Nanobody mutations at the interface with an NTF2 domain-containing protein

The target is an NTF2 domain-containing protein from seed plants (Spermatophyta).

Target sequence: MDPDALAKAFVELYYSTFDSNRAGLASLYQDGSMLTFEGQKIQGSQNIVAKLTSLPFQQCQHSITTVDCQPSGPAGGMLVFVSGNLQLAGEQHALKFSQIVLFRNSQLAIVCLLAFASGSPE

Starting nanobody, numbered sequentially along the chain: EVQLVESGGGLVQPGRSLTLSCAASGFDIIYYLLGWYRQAPGKQRELVAAIGTLSTEYADSVKGRFTISRDNAKNSIYLQMNSLRPEDTALYYCAADSTLIFGLEYWGQGTQVTVSS

Predicted starting complex, target first:
């Protein structure tokens, strides 16, 4: 009912699935979904999951710090901004990340922007 | 067909405990924000507790006394109600809000909890 609570619940589901069973994200994406990752546009649940499972890290943990939600476009459109920290296995310092998620026609569409942490040790 | 079926309500004395159950059928609860709501006579329906994948939320009036939990294998949620008070008397509803299809929600028919001596 509360849009902020629903956005938080989706974000928890998404990242817990990402971290524990990344292939399971296929259930959250649809054929019409699109991911933009570092400028690369990828369409469709199968292609998106293949991209995400090919990333050069296997064990990771997302810690969410911000979930902001705004209505976007006609009825059923929602824009969700997510930020937090990404801890990679074997790394001493977490990376800062951010992601924009867009729902259109009550369907998941994701535009991903991975931001590198400012002020992190080198 | 989609259903939410509450059970476990009844008449109890103040200070006692009850466990409410809500069994879902026709959909998988892992994609939903689940919650318990209650409505006392002459009052508006209010959120009692909500549970997502990782986090829970409680009304201030029940914090420390009530615990919401979920069992994904049984497609069910529960409300453990301890230290019950007369003001907890209400019709308790289970509800599910889709995190994937905004605006899609399901409600149970409710189970009565009455706390009196």

All structures are modeled, and every effect on binding is a prediction drawn from them rather than a measurement.

The first mutant, with phenylalanine in place of Leu33 in CDR1 and histidine in place of Phe102 in CDR3, is inferior by the score to the starting design, which remains the baseline. Leu33 lies against target Ala5, Leu6 and Ala9, and Phe102 against target Met78 and Phe103. The mutant cannot be placed reliably; crowding at the first site or added polarity at the second may be responsible.

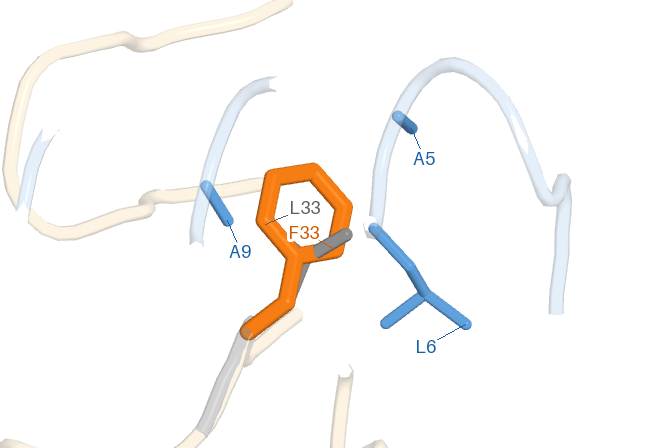
Phenylalanine in place of Leu33, overlaid on the baseline pose near target Ala5, Leu6 and Ala9, with the old side chain gray, the new orange and target residues blue. In every panel, a dashed line is a polar contact in that particular model; the text follows the consensus of the predictions, so the two can differ.

Aspartate in place of Gly52 in CDR2, with valine in place of Glu105 in CDR3, is strongly disfavored by the calculation. The original residues only graze target Glu12 and Met1, respectively. No dependable pose emerges, but repulsion between the new aspartate and target Glu12 is plausible.

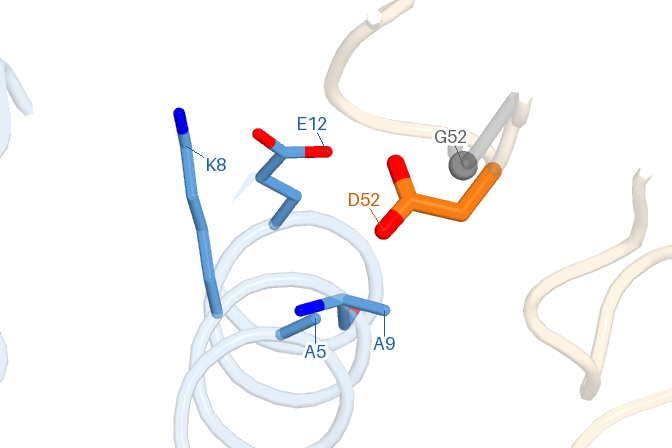
Aspartate in place of Gly52, overlaid on the baseline pose near target Lys8, Ala9 and Glu12.

With arginine in place of Leu54 in CDR2 and tryptophan in place of Thr99 in CDR3, the nanobody is far inferior by the score. Leu54 has both packing and a backbone hydrogen bond with target Glu12, while Thr99 rests on target Ala9 and Phe10. The new contacts are uncertain, though tryptophan may be too bulky against this helix.

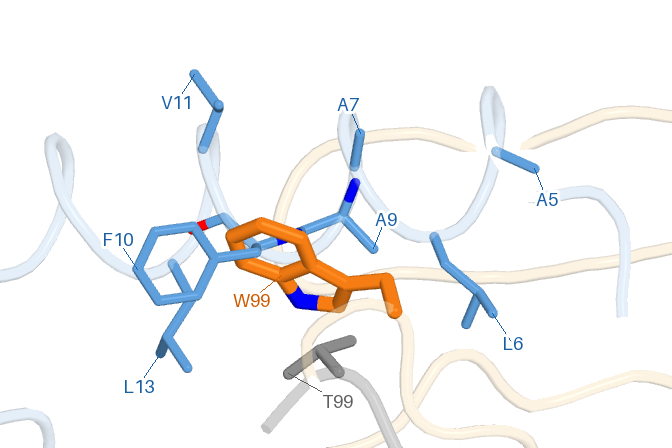
Tryptophan in place of Thr99, overlaid on the baseline pose near target Ala9, Phe10 and Leu13.

The calculation strongly disfavors valine in place of Thr53 in CDR2 combined with proline in place of Asp97 in CDR3. Thr53 meets target Glu12 and Leu13; Asp97 contacts target Met1 and Leu6 and hydrogen-bonds to the Met1 backbone. Valine removes a hydroxyl and proline restricts the loop, and either could explain the lack of a reliable pose.

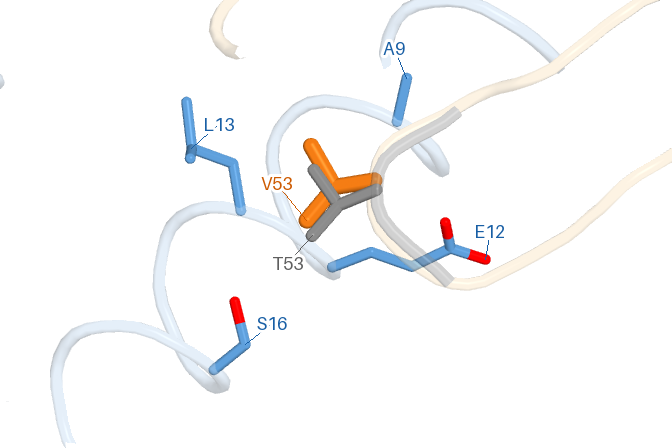
Valine in place of Thr53, overlaid on the baseline pose near target Glu12 and Leu13.

A CDR1 mutant with leucine in place of Tyr31 and isoleucine in place of Leu33 is far inferior by the score. Tyr31 spans target Leu13 and Leu28, a reach that leucine may lack, and isoleucine's branching may fit poorly against target Ala5, Leu6 and Ala9. The mutant's placement is too uncertain to tell.

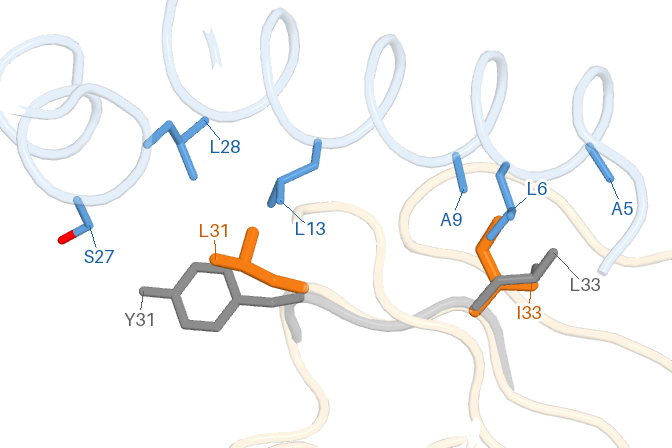
Leucine in place of Tyr31 and isoleucine in place of Leu33, overlaid on the baseline pose near target Leu6, Ala9, Leu13 and Leu28.

Tyrosine in place of Leu33, paired with valine in place of Ser55 in CDR2, is heavily disfavored by the calculation. Ser55 hydrogen-bonds to target Glu12 through both backbone and side chain. Although no trustworthy pose results, valine cannot supply the side-chain bond, and tyrosine may suit the target's Ala5, Leu6 and Ala9 patch less well than leucine.

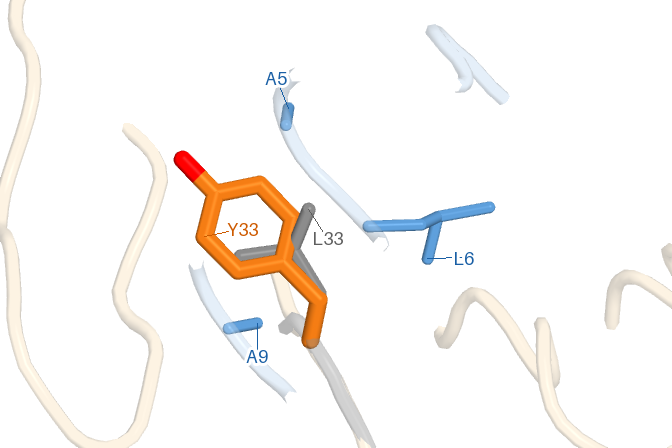
Tyrosine in place of Leu33, overlaid on the baseline pose near target Ala5, Leu6 and Ala9.

Glutamine in place of Leu100, a single CDR3 mutation, is far inferior by the score. Leucine sits against target Phe10 and Leu28, whereas the mutant has no well-defined placement. A polar amide is probably a poor partner for these hydrophobic side chains.

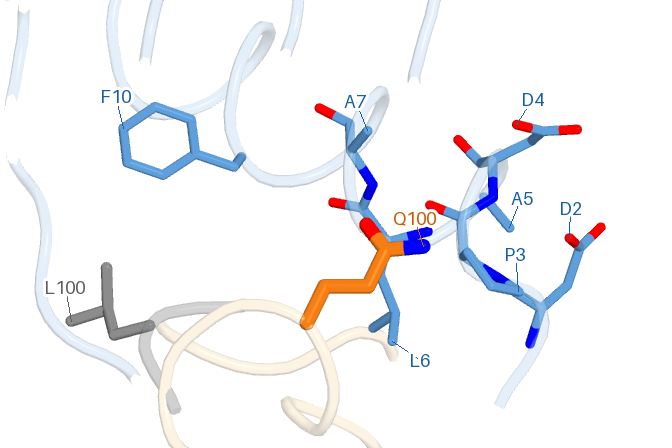
Glutamine in place of Leu100, overlaid on the baseline pose near target Leu6 and Phe10.

Phenylalanine in place of Leu54 with threonine in place of Ser98 in CDR3 is strongly disfavored by the calculation. Leu54 engages target Glu12, while Ser98 only brushes target Leu6. Both mutations add bulk, but without a credible pose the contacts do not explain the loss.

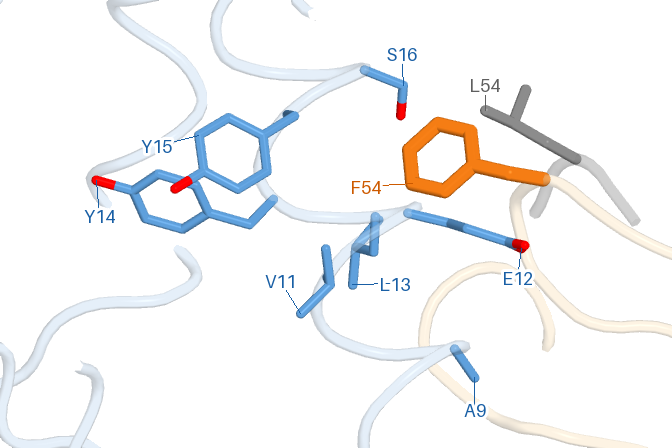
Phenylalanine in place of Leu54, overlaid on the baseline pose near target Glu12, Leu13 and Ser16.

Serine in place of Gly52 with methionine in place of Thr99 is far superior by the score, and both enter the baseline. Where glycine scarcely reaches the target, Ser52 packs against Ala9 and hydrogen-bonds to Glu12. Met99 keeps the contacts with target Ala9 and Phe10 and adds Leu13, as suits a flexible nonpolar chain. Either gain or both may outweigh two losses at target Glu12: the packing of binder Leu54 and the backbone bond of binder Ser55.

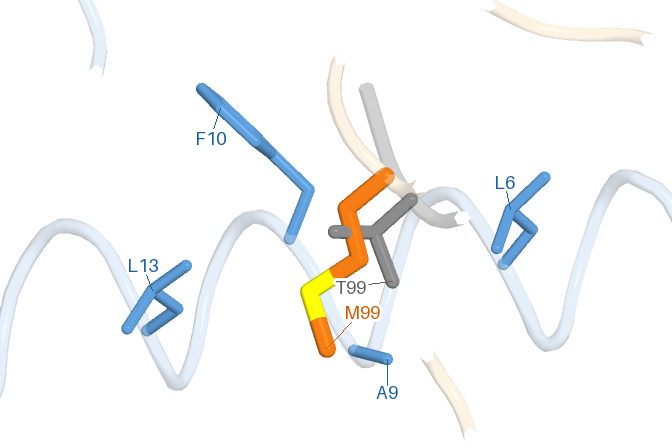
Methionine in place of Thr99, beside target Leu6, Ala9, Phe10 and Leu13.

Against this new baseline, the calculation strongly disfavors histidine in place of Leu100. Leucine's packing with target Phe10 and Leu28 gives way to an uncertain pose. As with glutamine, the mutation stands alone, supporting the inference that this site needs a hydrophobic side chain.

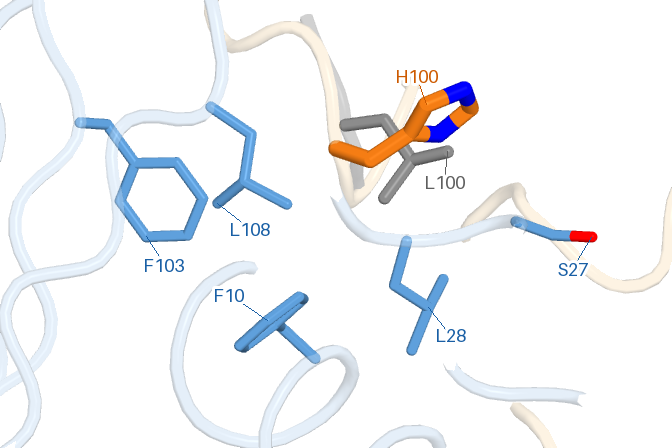
Histidine in place of Leu100, with target Phe10, Leu28, Phe103 and Leu108.

Tyrosine in place of Leu54 is far inferior by the score. Baseline Leu54 bonds to target Glu12 through its backbone, which tyrosine could in principle also do, so that contact does not explain the result. The mutant lacks a reliable pose, and a large ring may be hard to accommodate in this loop.

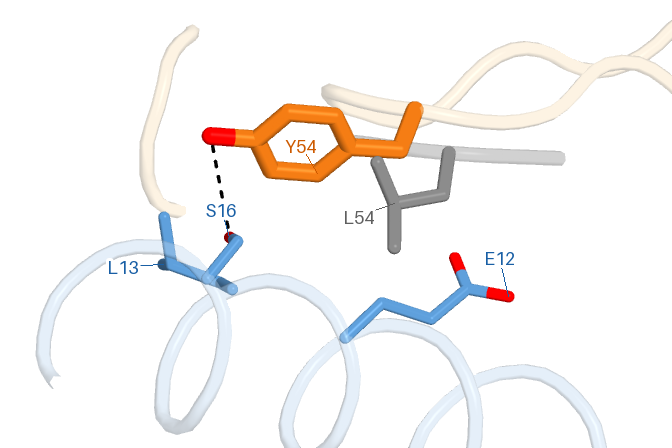
Tyrosine in place of Leu54, with target Glu12, Leu13 and Ser16.

Histidine in place of Ser52 together with leucine in place of Thr53 is heavily disfavored by the calculation. Ser52 contacts target Ala9 and bonds to Glu12, while Thr53 now only skims that helix. The new arrangement is unresolved; losing the serine's bond or enlarging two neighbors at once could disturb CDR2.

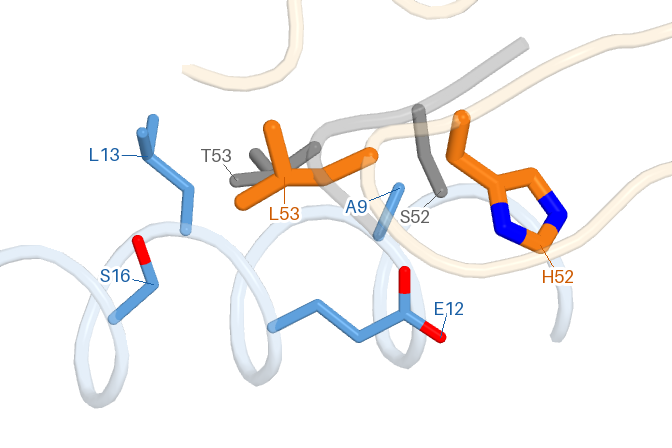
Histidine in place of Ser52 and leucine in place of Thr53, with target Ala9, Glu12, Leu13 and Ser16.

By the score, alanine in place of Thr53 with histidine in place of Ser98 is far inferior. Thr53 lightly touches target Ala9, Glu12, Leu13 and Ser16, and Ser98 grazes target Leu6. Such faint contacts explain neither the large drop nor the mutant's uncertain placement.

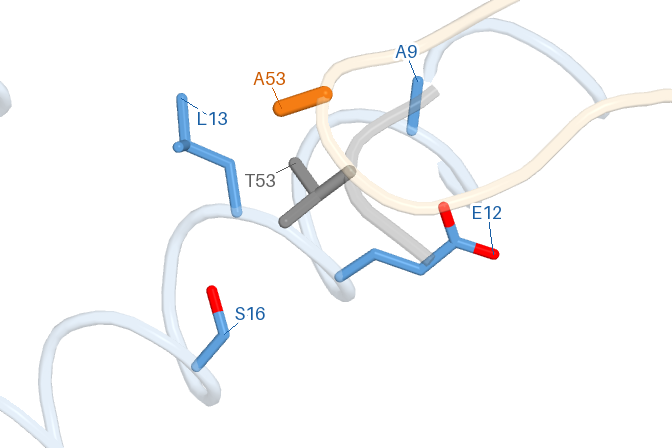
Alanine in place of Thr53, with target Ala9, Glu12, Leu13 and Ser16.

Tyrosine in place of Ser55 and arginine in place of Asp97 are together strongly disfavored by the calculation. Tyr55 trades serine's side-chain bond to target Glu12 for a backbone bond and packing against target Ala5. Arg97 only brushes target Met1 and Leu6, where aspartate packs. Binder Phe102 gains a backbone hydrogen bond to target Ser106, but binder Leu33 loses target Ala9, and the losses apparently dominate.

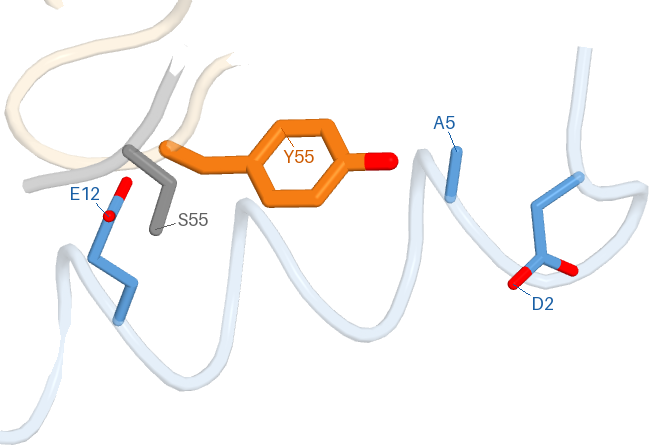
Tyrosine in place of Ser55, with target Asp2, Ala5 and Glu12.

A mutant with phenylalanine in place of both Tyr31 and Ser55 is far inferior by the score. In the baseline, Tyr31 lies against target Ser27 and Leu28 and hydrogen-bonds to Ser27, while Ser55 bonds to target Glu12. Each mutation removes a hydroxyl, which may be why no convincing pose is found.

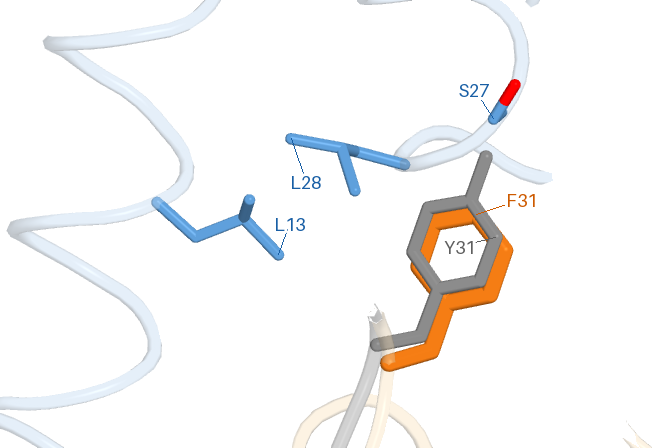
Phenylalanine in place of Tyr31, with target Leu13, Ser27 and Leu28.

The calculation heavily disfavors lysine in place of Ser55 with isoleucine in place of Glu105. Despite its complementary charge, Lys55 merely rests against target Glu12, without serine's hydrogen bond, and Ile105 loses glutamate's faint contact with target Met1. Binder Leu54 regains packing with Glu12, but binder Leu100 loses target Leu28. The missing bond and reduced hydrophobic packing may both contribute.

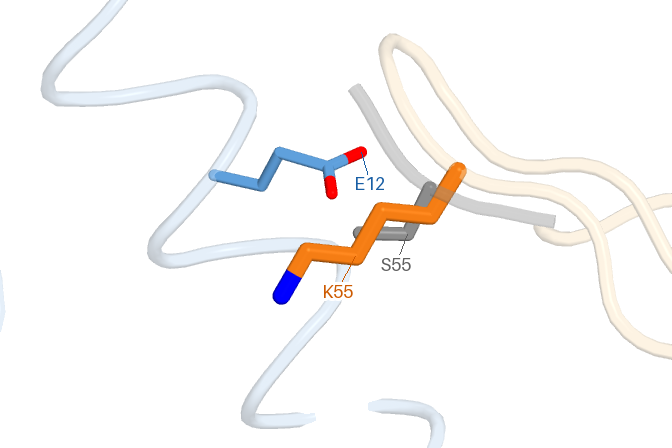
Lysine in place of Ser55, beside target Glu12.

Arginine in place of Ile101 in CDR3 is superior by the score and joins the baseline. Isoleucine has no persistent target contact, whereas arginine just reaches target Ser106 and Gln107. A long, charged side chain may suit this polar edge better, although such light contacts are only a partial explanation.

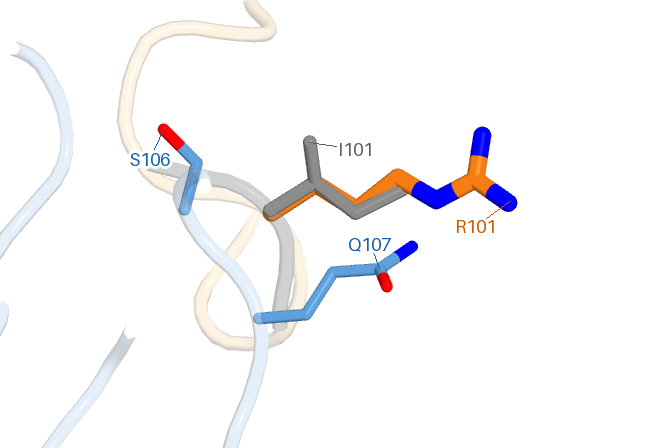
Arginine in place of Ile101, beside target Ser106 and Gln107.

Lysine in place of Ser52 with glycine in place of Asp97 is favored by the calculation, and both are carried forward. Lys52 gives up serine's hydrogen bond but packs against target Ala9 and Glu12, where its positive charge may help. Gly97 only grazes target Met1 and Leu6, and binder Glu105 takes over aspartate's hydrogen bond to the Met1 backbone. Binder Leu54 gains packing with target Ser16, and binder Ser55 recovers its backbone bond to Glu12. Neither mutation can be credited separately.

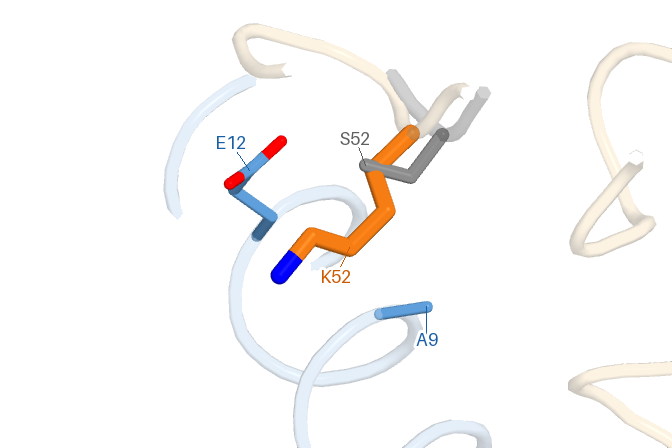
Lysine in place of Ser52, beside target Ala9 and Glu12.

Lysine in place of Tyr31 with aspartate in place of Phe102 is far inferior by the score, leaving the baseline unchanged. Tyr31 covers target Ser27 and Leu28, and Phe102 now lies against target Leu6 and Gly76. The mutant cannot be positioned with confidence, plausibly because charges replace rings on largely nonpolar surfaces.

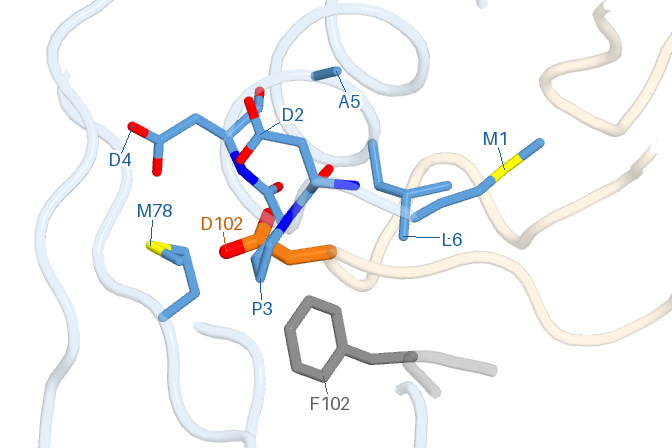
Aspartate in place of Phe102, overlaid on the baseline pose near target Met1, Leu6 and Met78.

The best design overall carries Lys52, Gly97, Met99 and Arg101. It is far superior to the start by the score, and its interface is predicted with moderate confidence.

Final sequence: EVQLVESGGGLVQPGRSLTLSCAASGFDIIYYLLGWYRQAPGKQRELVAAIKTLSTEYADSVKGRFTISRDNAKNSIYLQMNSLRPEDTALYYCAAGSMLRFGLEYWGQGTQVTVSS

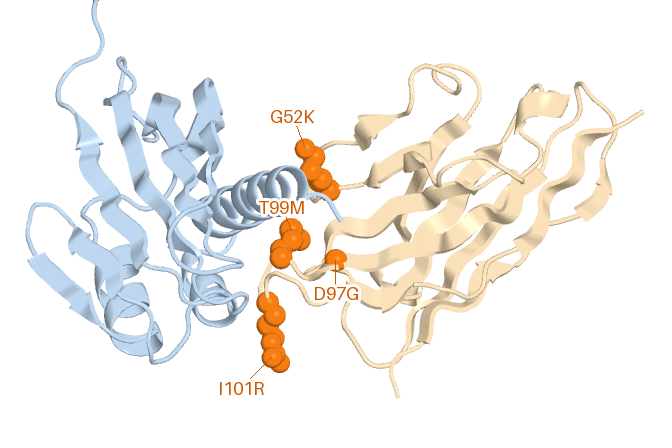
The final complex, with the target pale blue, the binder pale orange and side chains that differ from the start as orange spheres.

The predictions favor a binder that covers the target's hydrophobic helical surface with nonpolar side chains. Binder Leu33 lies on target Ala5, Leu6 and Ala9, a flexible Met99 on target Ala9, Phe10 and Leu13, and Leu100 on target Phe10, Leu28 and Leu108. Aromatic residues extend this packing: Tyr31 at target Ser27 and Leu28, Phe102 at target Leu6 and Gly76, and framework Tyr37 at target Met1.

The main polar anchor in the models is target Glu12, which is met by the backbone of binder Thr53, Leu54 and Ser55, the Ser55 hydroxyl, and lysine or serine at position 52. The predictions also favor arginine at binder position 101, and they accept glycine at 97 alongside Lys52, with Glu105 bonding to the target's Met1 backbone.

The clearest things to avoid, each isolated by a single mutation, are polar residues at binder position 100 and tyrosine at 54. Paired mutations suggest, less firmly, avoiding an acid at 52, tryptophan at 99, loss of the hydroxyl at 53 or 55, and replacement of Tyr31, Leu33 or Phe102.